# Fitting an antibody to a Streptococcus parauberis protein

How can one antibody cover greasy side chains, charged ones and exposed backbone all at once? This site, on a conserved domain protein from Streptococcus parauberis, posed that problem: aromatic rings sat among arginines and a lysine on its strands, beside a largely polar helical surface.

Target sequence: MKREKIPSQLVESIGWENEIVEIQFLNGYIHRFQDIPKIYFDELMLNITDEKIHDFATNNAGSRVRKERR

Starting antibody Fv (VH and VL): VH: EVQLVESGGGLVQPGGSLRLSCVASGLTISDYAMSWVRQAPGKGLEWVSAITARGGDTYYSDSVKGRFTISRDSSMNTLYLQMDSLRVEDTAVYFCARDPRVSDSEEDLFTENFDYWGQGTLVTVSS VL: QSVVTQPPSVSAAPGQKVTISCSGGSFNVIILHVSWYQQLPGTAPKLLIYDNSNRPSGIPDRFSGSKSGTSATLDITGLQTGDEADYYCGTMLILADTVVFGGGTKLTVL

A model of the two together, with the target as the first chain:
């Protein structure tokens, strides 16, 4: 999955593919959120803020996938 | 039957050292992330340290960073906690705990899920 | 203060229901998964709930967990005197690479 780098105090990058959102946090953890329609991803990315990222991550069921070095 | 048995606790003076052991049976310890969790007398749980499966990355709470070292010996199926520069506030029962799911998914993972716990070993740091 | 907050005590009569909360209070606390533990007097903690709402094998369905935003709850129905224990929530602070527990909730069955 390709992820887009964003300016954030929480995350390095966010991506979407096949109704999956991946969030890479600044410390390298990758979390996957299943069953996310493209419209919800587009809403997240529109005028993105750390508050929107926090709300998305806390309100959707995600799984810890891996930790990547930056 | 999964069992975790801690040992190595005791009375030690401030500035001293102890090494805790946690011997596992019914599981291969390197297949799982493992944690140490402590509980001061009459107080709540405090997470101390974790070691991830296979790769063996280590993590520490701020209260013990630089003083404690988590490790394991796969041939002995044993988890260790080396505690140096002990302080009175380190007085607690120390539990080892298994994190059930990190193998084969991703390296460097540990979680807040602890499905098996040992009975604990008491460390008393006192003059 | 504590990163996650629990009430210090709750009580109810046998057969009743209690709810124990576990709340993150700050913007930089990302709570994705909450585990719940029961600690009977003089014993090691026992996992009741993992990943917010899942019960390990052997945990009766009168124990249930849920999460909404930064707040998680443990519900215990059909209270029994054997449920008197301390209850802890635990969560990983992802950005800090640490696990934190709530301060614990003492359940008294009257």
């Amino acid at each position: 999955m390709k992820r887009e780098k964003i300016p954030s105090q929480l995350v390095e990058s966010i991506g979407w593919e096949n109704e999956i959102v991946e969030i890479q946090f600044l410390n390298g953890y990758i979390h996957r959120f299943q069953d996310i329609p493209k419209i919800y991803f587009d809403e997240l990315m529109l005028n993105i803020t750390d508050e929107k990222i926090h709300d998305f991550a806390t309100n959707n069921a995600g799984s810890r996938v891996r930790k990547e070095r930056r | 039957e999964v069992q975790l048995v801690e040992s190595g606790g005791g009375l030690v003076q401030p500035g001293g050292s102890l090494r805790l052991s946690c011997v596992a049976s019914g599981l291969t310890i390197s297949d799982y992330a493992m944690s140490w969790v402590r509980q001061a007398p009459g107080k709540g749980l405090e997470w101390v340290s974790a070691i991830t499966a296979r790769g063996g990355d280590t993590y520490y709470s701020d209260s013990v960073k630089g003083r404690f070292t988590i490790s394991r010996d796969s041939s002995m199926n044993t988890l260790y906690l080396q505690m140096d520069s002990l302080r009175v506030e380190d007085t607690a029962v120390y539990f080892c705990a298994r994190d059930p799911r990190v193998s084969d998914s991703e390296e460097d993972l540990f979680t807040e899920n602890f499905d098996y716990w040992g009975q604990g070993t008491l460390v008393t740091v006192s003059s | 203060q504590s990163v996650v907050t629990q009430p210090p005590s709750v009580s109810a009569a046998p057969g009743q229901k209690v709810t124990i909360s576990c709340s993150g209070g700050s913007f930089n606390v990302i709570i994705l998964h909450v585990s719940w533990y029961q600690q009977l007097p003089g014993t090691a903690p026992k996992l009741l709930i993992y990943d917010n709402s899942n019960r390990p094998s052997g945990i009766p369905d009168r124990f249930s967990g849920s999460k909404s935003g930064t707040s998680a709850t443990l519900d215990i129905t059909g209270l029994q005197t054997g449920d008197e224990a301390d209850y802890y929530c635990g969560t990983m602070l992802i950005l800090a690479d640490t696990v934190v527990f709530g301060g614990g909730t003492k359940l008294t069955v009257l």

All structures and outcomes here were computed, with no affinity measurements behind them. Numbering runs sequentially along each chain rather than by an antibody scheme. Binder residues are marked VH or VL, and unmarked ones belong to the target.

## VH L109F + VL F27Y

VH L109, in CDR-H3, lay against target Y29, R64 and R66, while VL F27, in CDR-L1, covered D50, E51 and H54. The changes left the predicted hold as it was, and the starting design stayed. The phenylalanine kept leucine's partners, but the tyrosine only grazed H54, and the salt bridge from VH D57 to R69 disappeared. Those contacts may have been individually dispensable.

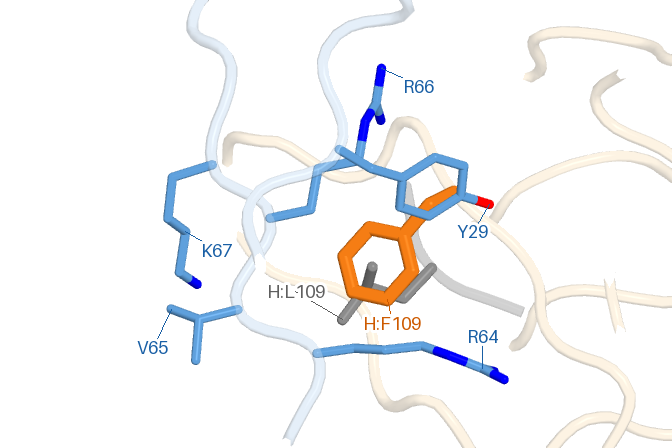
VH L109F beside target Y29, R64 and R66, with the old side chain gray, the new one orange and target residues blue. Here and below, any dashes link polar atoms that lie close in one sampled model; the text counts only contacts that most of the models share.

## VH D108V + VL L95P

VH D108 formed a salt bridge with target R69, and VL L95, in CDR-L3, rested on L10 and F25. Predicted affinity did not move, so neither change was kept. Valine leaned on K67 and R69, and proline shifted to L26. Both salt bridges to R69 vanished, suggesting that new packing could compensate for them.

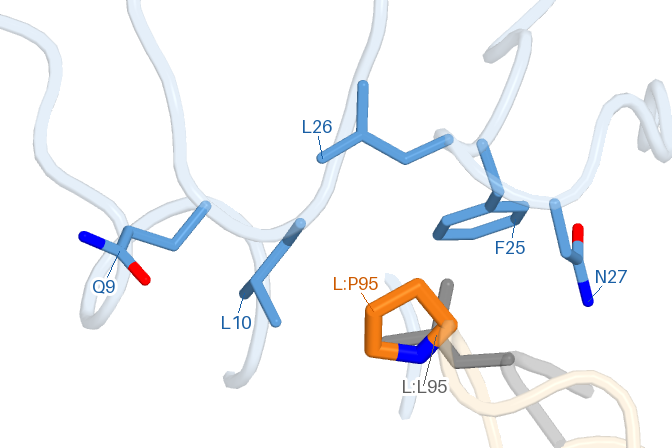
VL L95P with target L10, F25, L26 and N27.

## VH Y59H + VL F27W + VL I94P

VH Y59 brushed target K67, VL F27 covered the helical patch, and VL I94 contacted F25, Y29 and H31. According to the prediction, this design held no better or worse, and it was set aside. Tryptophan reached L10 and D50, while proline's backbone hydrogen-bonded to N27 and R64. Target R64 swapped its salt bridge from VH E112 to VL D97, so gains and losses plausibly cancelled.

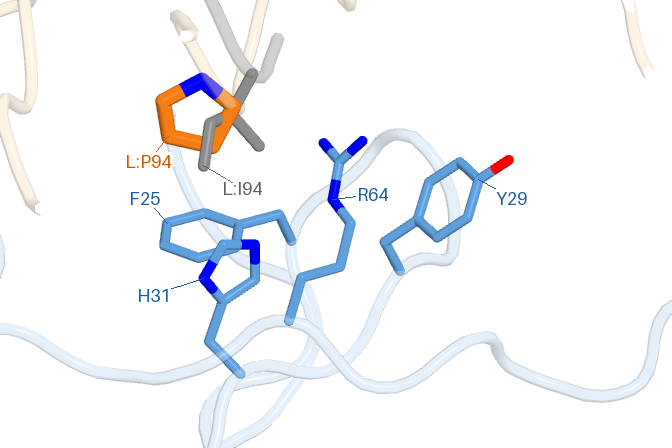
VL I94P with target F25, Y29, H31 and R64.

## VH E112Q + VL F27W

VH E112 paired with target R64, and VL F27 sat against H54 and its neighbors. The predicted hold was looser than the starting design's, and the pair was dropped. No reliable pose emerged. Tryptophan had just been tolerated in other company, which cast suspicion on removing the glutamate's charge.

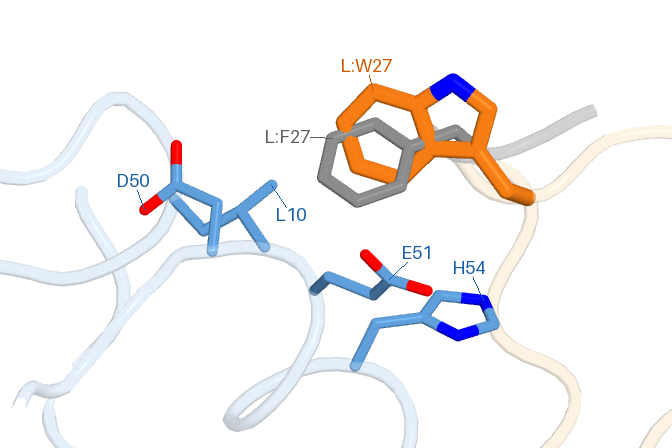
VL F27W with target L10, D50, E51 and H54.

## VH S103D + VH E112T + VL H33Y

VH S103 had no stable contact, VH E112 bridged to target R64, and VL H33 hydrogen-bonded to the G62 backbone. Predicted affinity declined, leaving the starting design in place. The pose was again uncertain. Losing the acid or adding a larger ring near the strand could have been responsible.

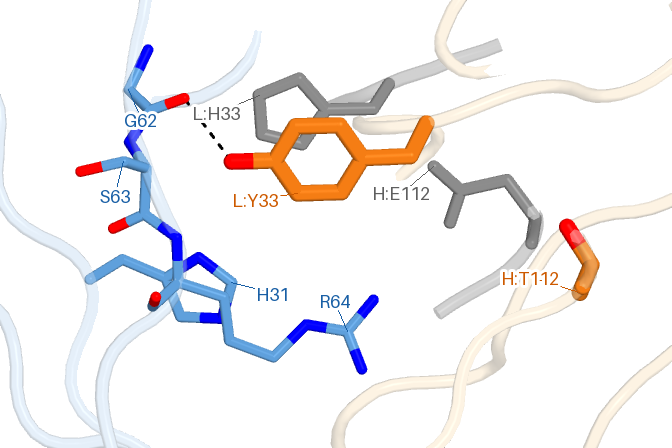
VL H33Y and VH E112T with target H31, G62, S63 and R64.

## VH E107N + VL F27I + VL H33N

VH E107 grazed target K67, VL F27 covered D50, E51 and H54, and VL H33 bonded to G62. The prediction had this combination holding better, and it became the best design so far. Isoleucine contacted L10 and H54, VL I30 gained H54 and A57, and VL I94 made a backbone hydrogen bond to R64. Smaller side chains may have let CDR-L1 settle differently. The VH E112 salt bridge was lost, so that pairing was evidently not essential in every pose.

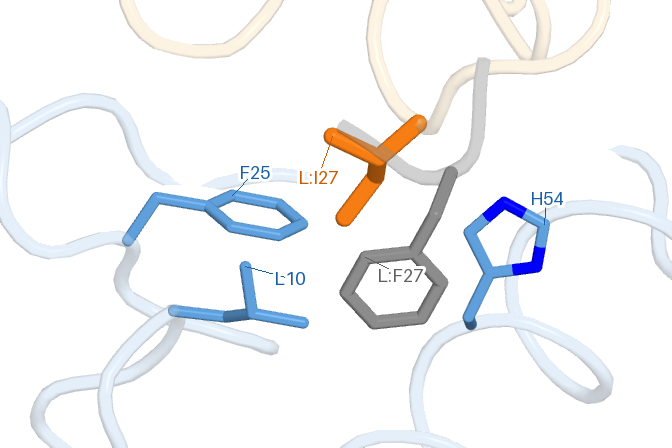
VL F27I with target L10, F25 and H54, the old binder laid onto the new pose.

## VH L109R + VL L32D + VL D97Y

VH L109 spanned target Y29 and R64 through R66, VL L32 touched H31 and F33, and VL D97 engaged Y29 and K67. The predicted hold became far looser, and all three were discarded. No trustworthy pose remained. Chemistry offered several suspects: an arginine among arginines, a charge against aromatic rings, and a lysine deprived of its acidic partner.

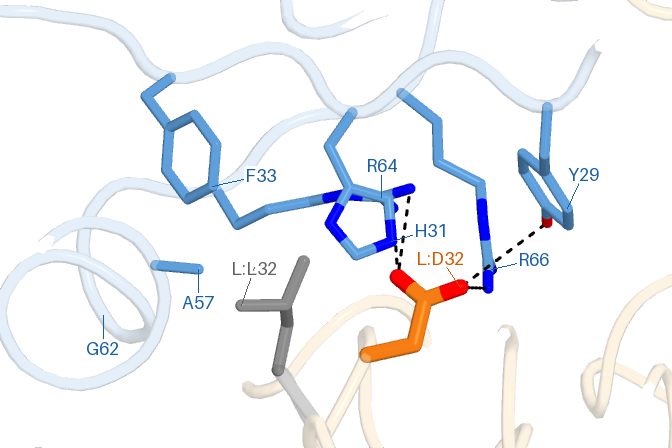
VL L32D with target H31, F33, A57 and G62.

## VH L109Q + VL A96L

VH L109 lay along the target's basic strand, while VL A96 only skimmed N27 and R64. Predicted affinity fell, and the pair was not kept. The complex could not be placed confidently. Glutamine may have suited the nonpolar arginine stems less well than leucine, though added bulk at VL 96 could also have mattered.

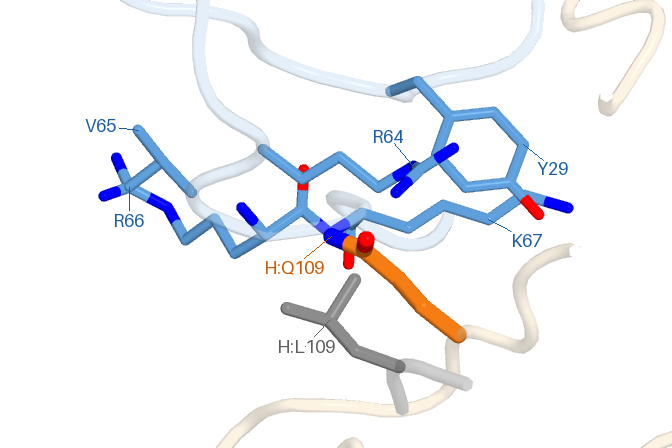
VH L109Q with target Y29, R64, V65 and R66.

## VL L93Y + VL L95G

VL L93 had a glancing contact with target R64, and VL L95 covered L10 and F25. According to the prediction, this design held much worse, so it was dropped. Its pose was unresolved. Glycine removes packing and loosens a loop, whereas the proline tolerated earlier stiffens one. Crowding by tyrosine was another possibility.

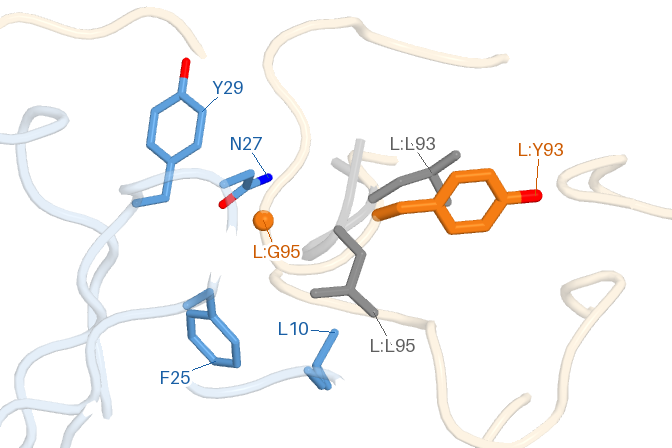
VL L95G and VL L93Y with target L10, F25, N27 and Y29.

## VH N107D + VL S26G + VL L32A

VH N107 and VL S26 brushed target K67 and H54 respectively, and VL L32 rested on H31 and F33. The predicted hold loosened, and the best design so far stood. Aspartate reached R66 and glycine's backbone bonded to H54, but alanine only skimmed H31. VL I30 also traded H54 and A57 for F25. Lost nonpolar coverage may have outweighed the gains.

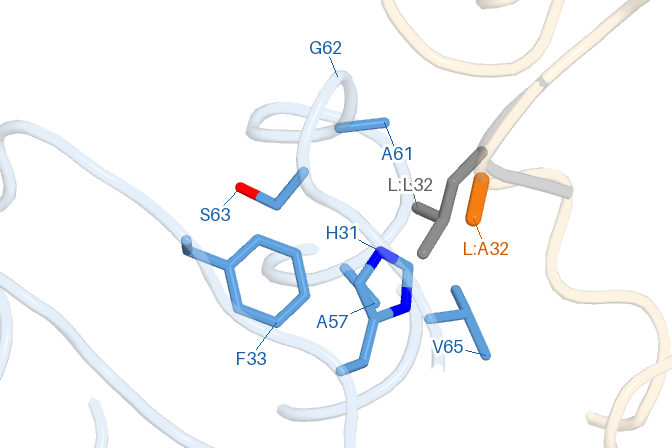
VL L32A with target H31, F33, A57 and G62.

## VL M92F

VL M92, in CDR-L3, was by now only just reaching target R64. Predicted affinity improved, and this single change was carried forward. The new ring packed against Y29 and R64, VH F110 gained a backbone hydrogen bond to R64, and the VH E112 salt bridge returned. A flat, rigid ring suits both tyrosine and arginine, and it probably helped position R64 for its polar partners.

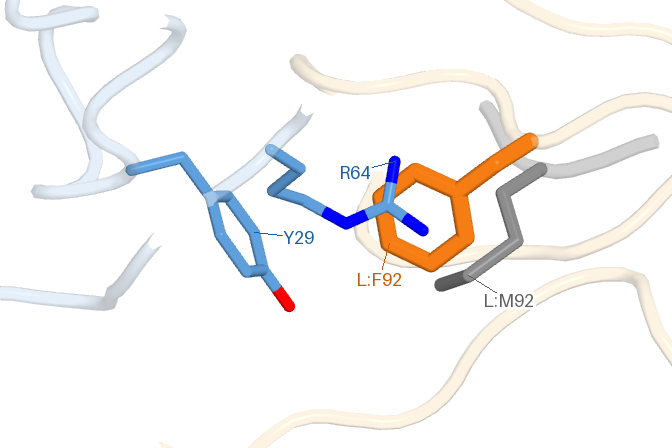
VL M92F with target Y29 and R64.

## VL I27F + VL V29N + VL N33Y

VL I27 packed on target E51 and H54, VL V29 bonded to H54 through its backbone, and VL N33 skimmed H31, G62 and S63. The prediction had this design holding worse, and it was set aside. Tyrosine made extensive contacts, including hydrogen bonds to the G62 and S63 backbone. However, R64 lost VH L109 and VH F110 and ended up near the like-charged VH R101. The ring may have gained its contacts by disturbing better ones.

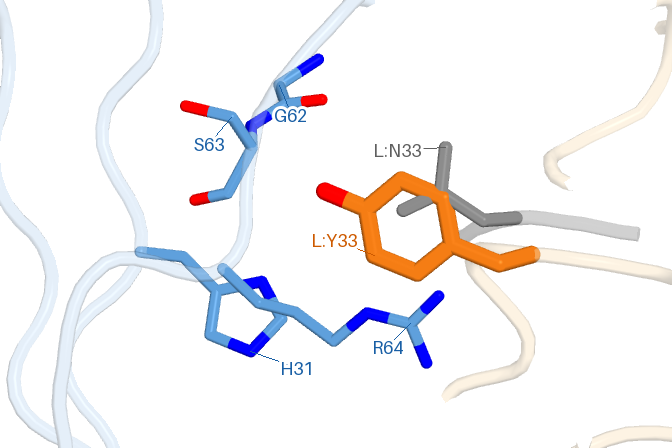
VL N33Y with target H31, G62, S63 and R64.

## VH D31N + VH D99G + VH F110I + VL A96K

Neither VH aspartate touched the target steadily, VH F110 bonded to R64 through its backbone, and VL A96 grazed N27. The predicted hold tightened, and all four were carried forward. Isoleucine preserved the backbone bond, but no new contacts appeared, and VH L109 lost Y29 and K67. The contacts did not explain the gain.

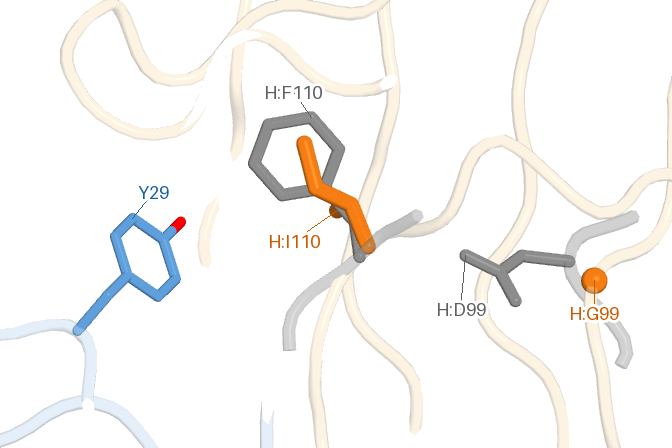
VH F110I and VH D99G with target Y29.

## VH V102E + VL V29N

VH V102 had no lasting contact, and VL V29 made a backbone hydrogen bond to target H54. Predicted affinity rose, making this the best design so far. Neither new residue touched the target consistently, but VH L109 regained Y29 and VL I30 gained H54. The effect was probably indirect, perhaps through loop shape.

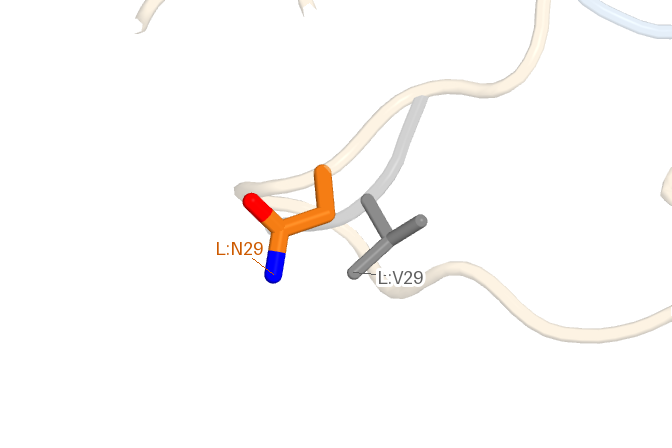
VL V29N, with no target residue close enough to be drawn.

## VH D57L + VH L109M + VL I31K

VH D57, in CDR-H2, paired with target R69, VH L109 spanned Y29 and the basic strand, and VL I31 grazed T58. According to the prediction, this design held far worse, and it was discarded. Methionine kept leucine's partners, but the R69 salt bridge disappeared, as did backbone bonds from VL G69 to N59 and VL L95 to N27. Earlier designs had tolerated losing that salt bridge, so disturbed VL loops may have contributed.

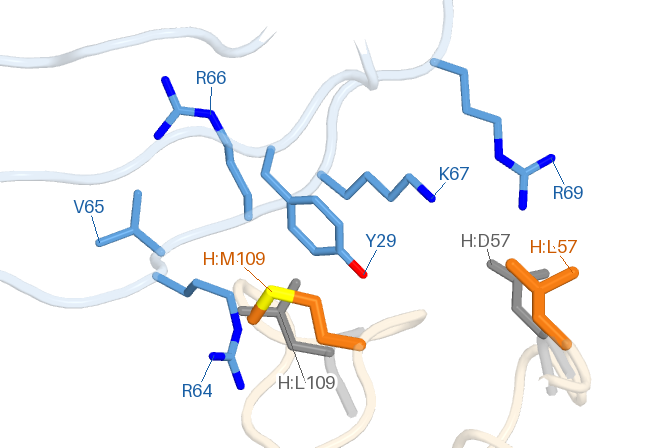
VH L109M and VH D57L with target Y29, R64, R66 and R69.

## VH L109F + VL I31M + VL F92W

VH L109 and VL F92 both contacted target Y29 and R64, while VL I31 brushed T58. The predicted hold was far looser, and none of the changes was kept. The replacements retained their partners, yet hydrogen bonds from VL N33 to G62 and VL L95 to N27 were lost. Two enlarged side chains may have crowded one patch. This design also shared a change at VL 31 with the previous one, hinting that isoleucine there supported the loop.

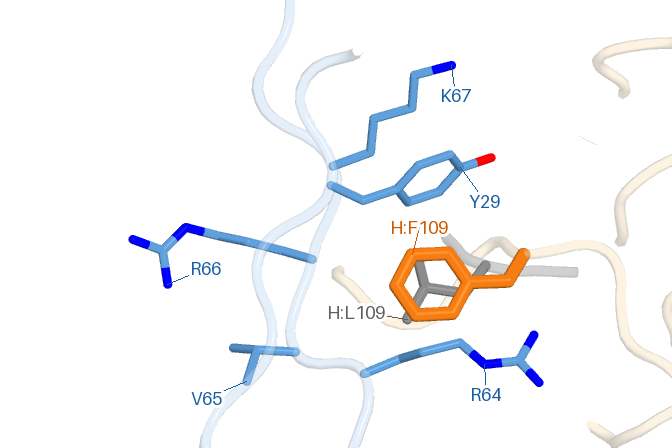
VH L109F with target Y29, R64, V65 and R66.

## What this target wants

The best design overall came from adding VH V102E + VL V29N. It also carried VH D31N, D99G, E107N and F110I, and VL F27I, H33N, M92F and A96K. It was predicted to bind far better than the start, with a confidently modelled interface.

Final sequence: VH: EVQLVESGGGLVQPGGSLRLSCVASGLTISNYAMSWVRQAPGKGLEWVSAITARGGDTYYSDSVKGRFTISRDSSMNTLYLQMDSLRVEDTAVYFCARGPRESDSENDLITENFDYWGQGTLVTVSS VL: QSVVTQPPSVSAAPGQKVTISCSGGSINNIILNVSWYQQLPGTAPKLLIYDNSNRPSGIPDRFSGSKSGTSATLDITGLQTGDEADYYCGTFLILKDTVVFGGGTKLTVL

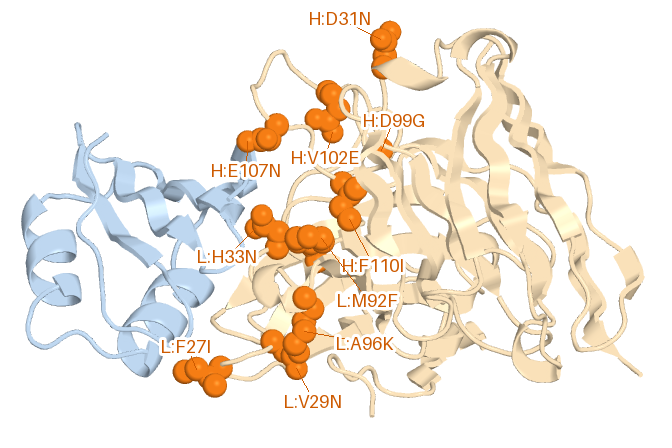
The final complex, with the target pale blue, the binder pale orange and changed side chains as orange spheres.

The predictions favored covering target Y29 and R64 with phenylalanine at VL 92, the only improvement traced to one change, and leucine at VH 109. They favored aliphatic side chains at VL 27, 30, 32, 94 and 95 over L10, F25, H31 and H54. Acids at VH 112, VL 97 and VH 57 met R64, K67 and R69, although individual salt bridges could be traded. A compact polar residue at VL 33 suited the G62 backbone, and main-chain hydrogen bonds engaged N27, N59 and R64.

Designs were predicted to fare worse with polar residues at VH 109, alanine or aspartate at VL 32, glycine at VL 95, tyrosine at VL 33, tryptophan at VL 92, or replacements for VH E112 or VL I31. Each came with other changes, so these are cautions rather than isolated effects.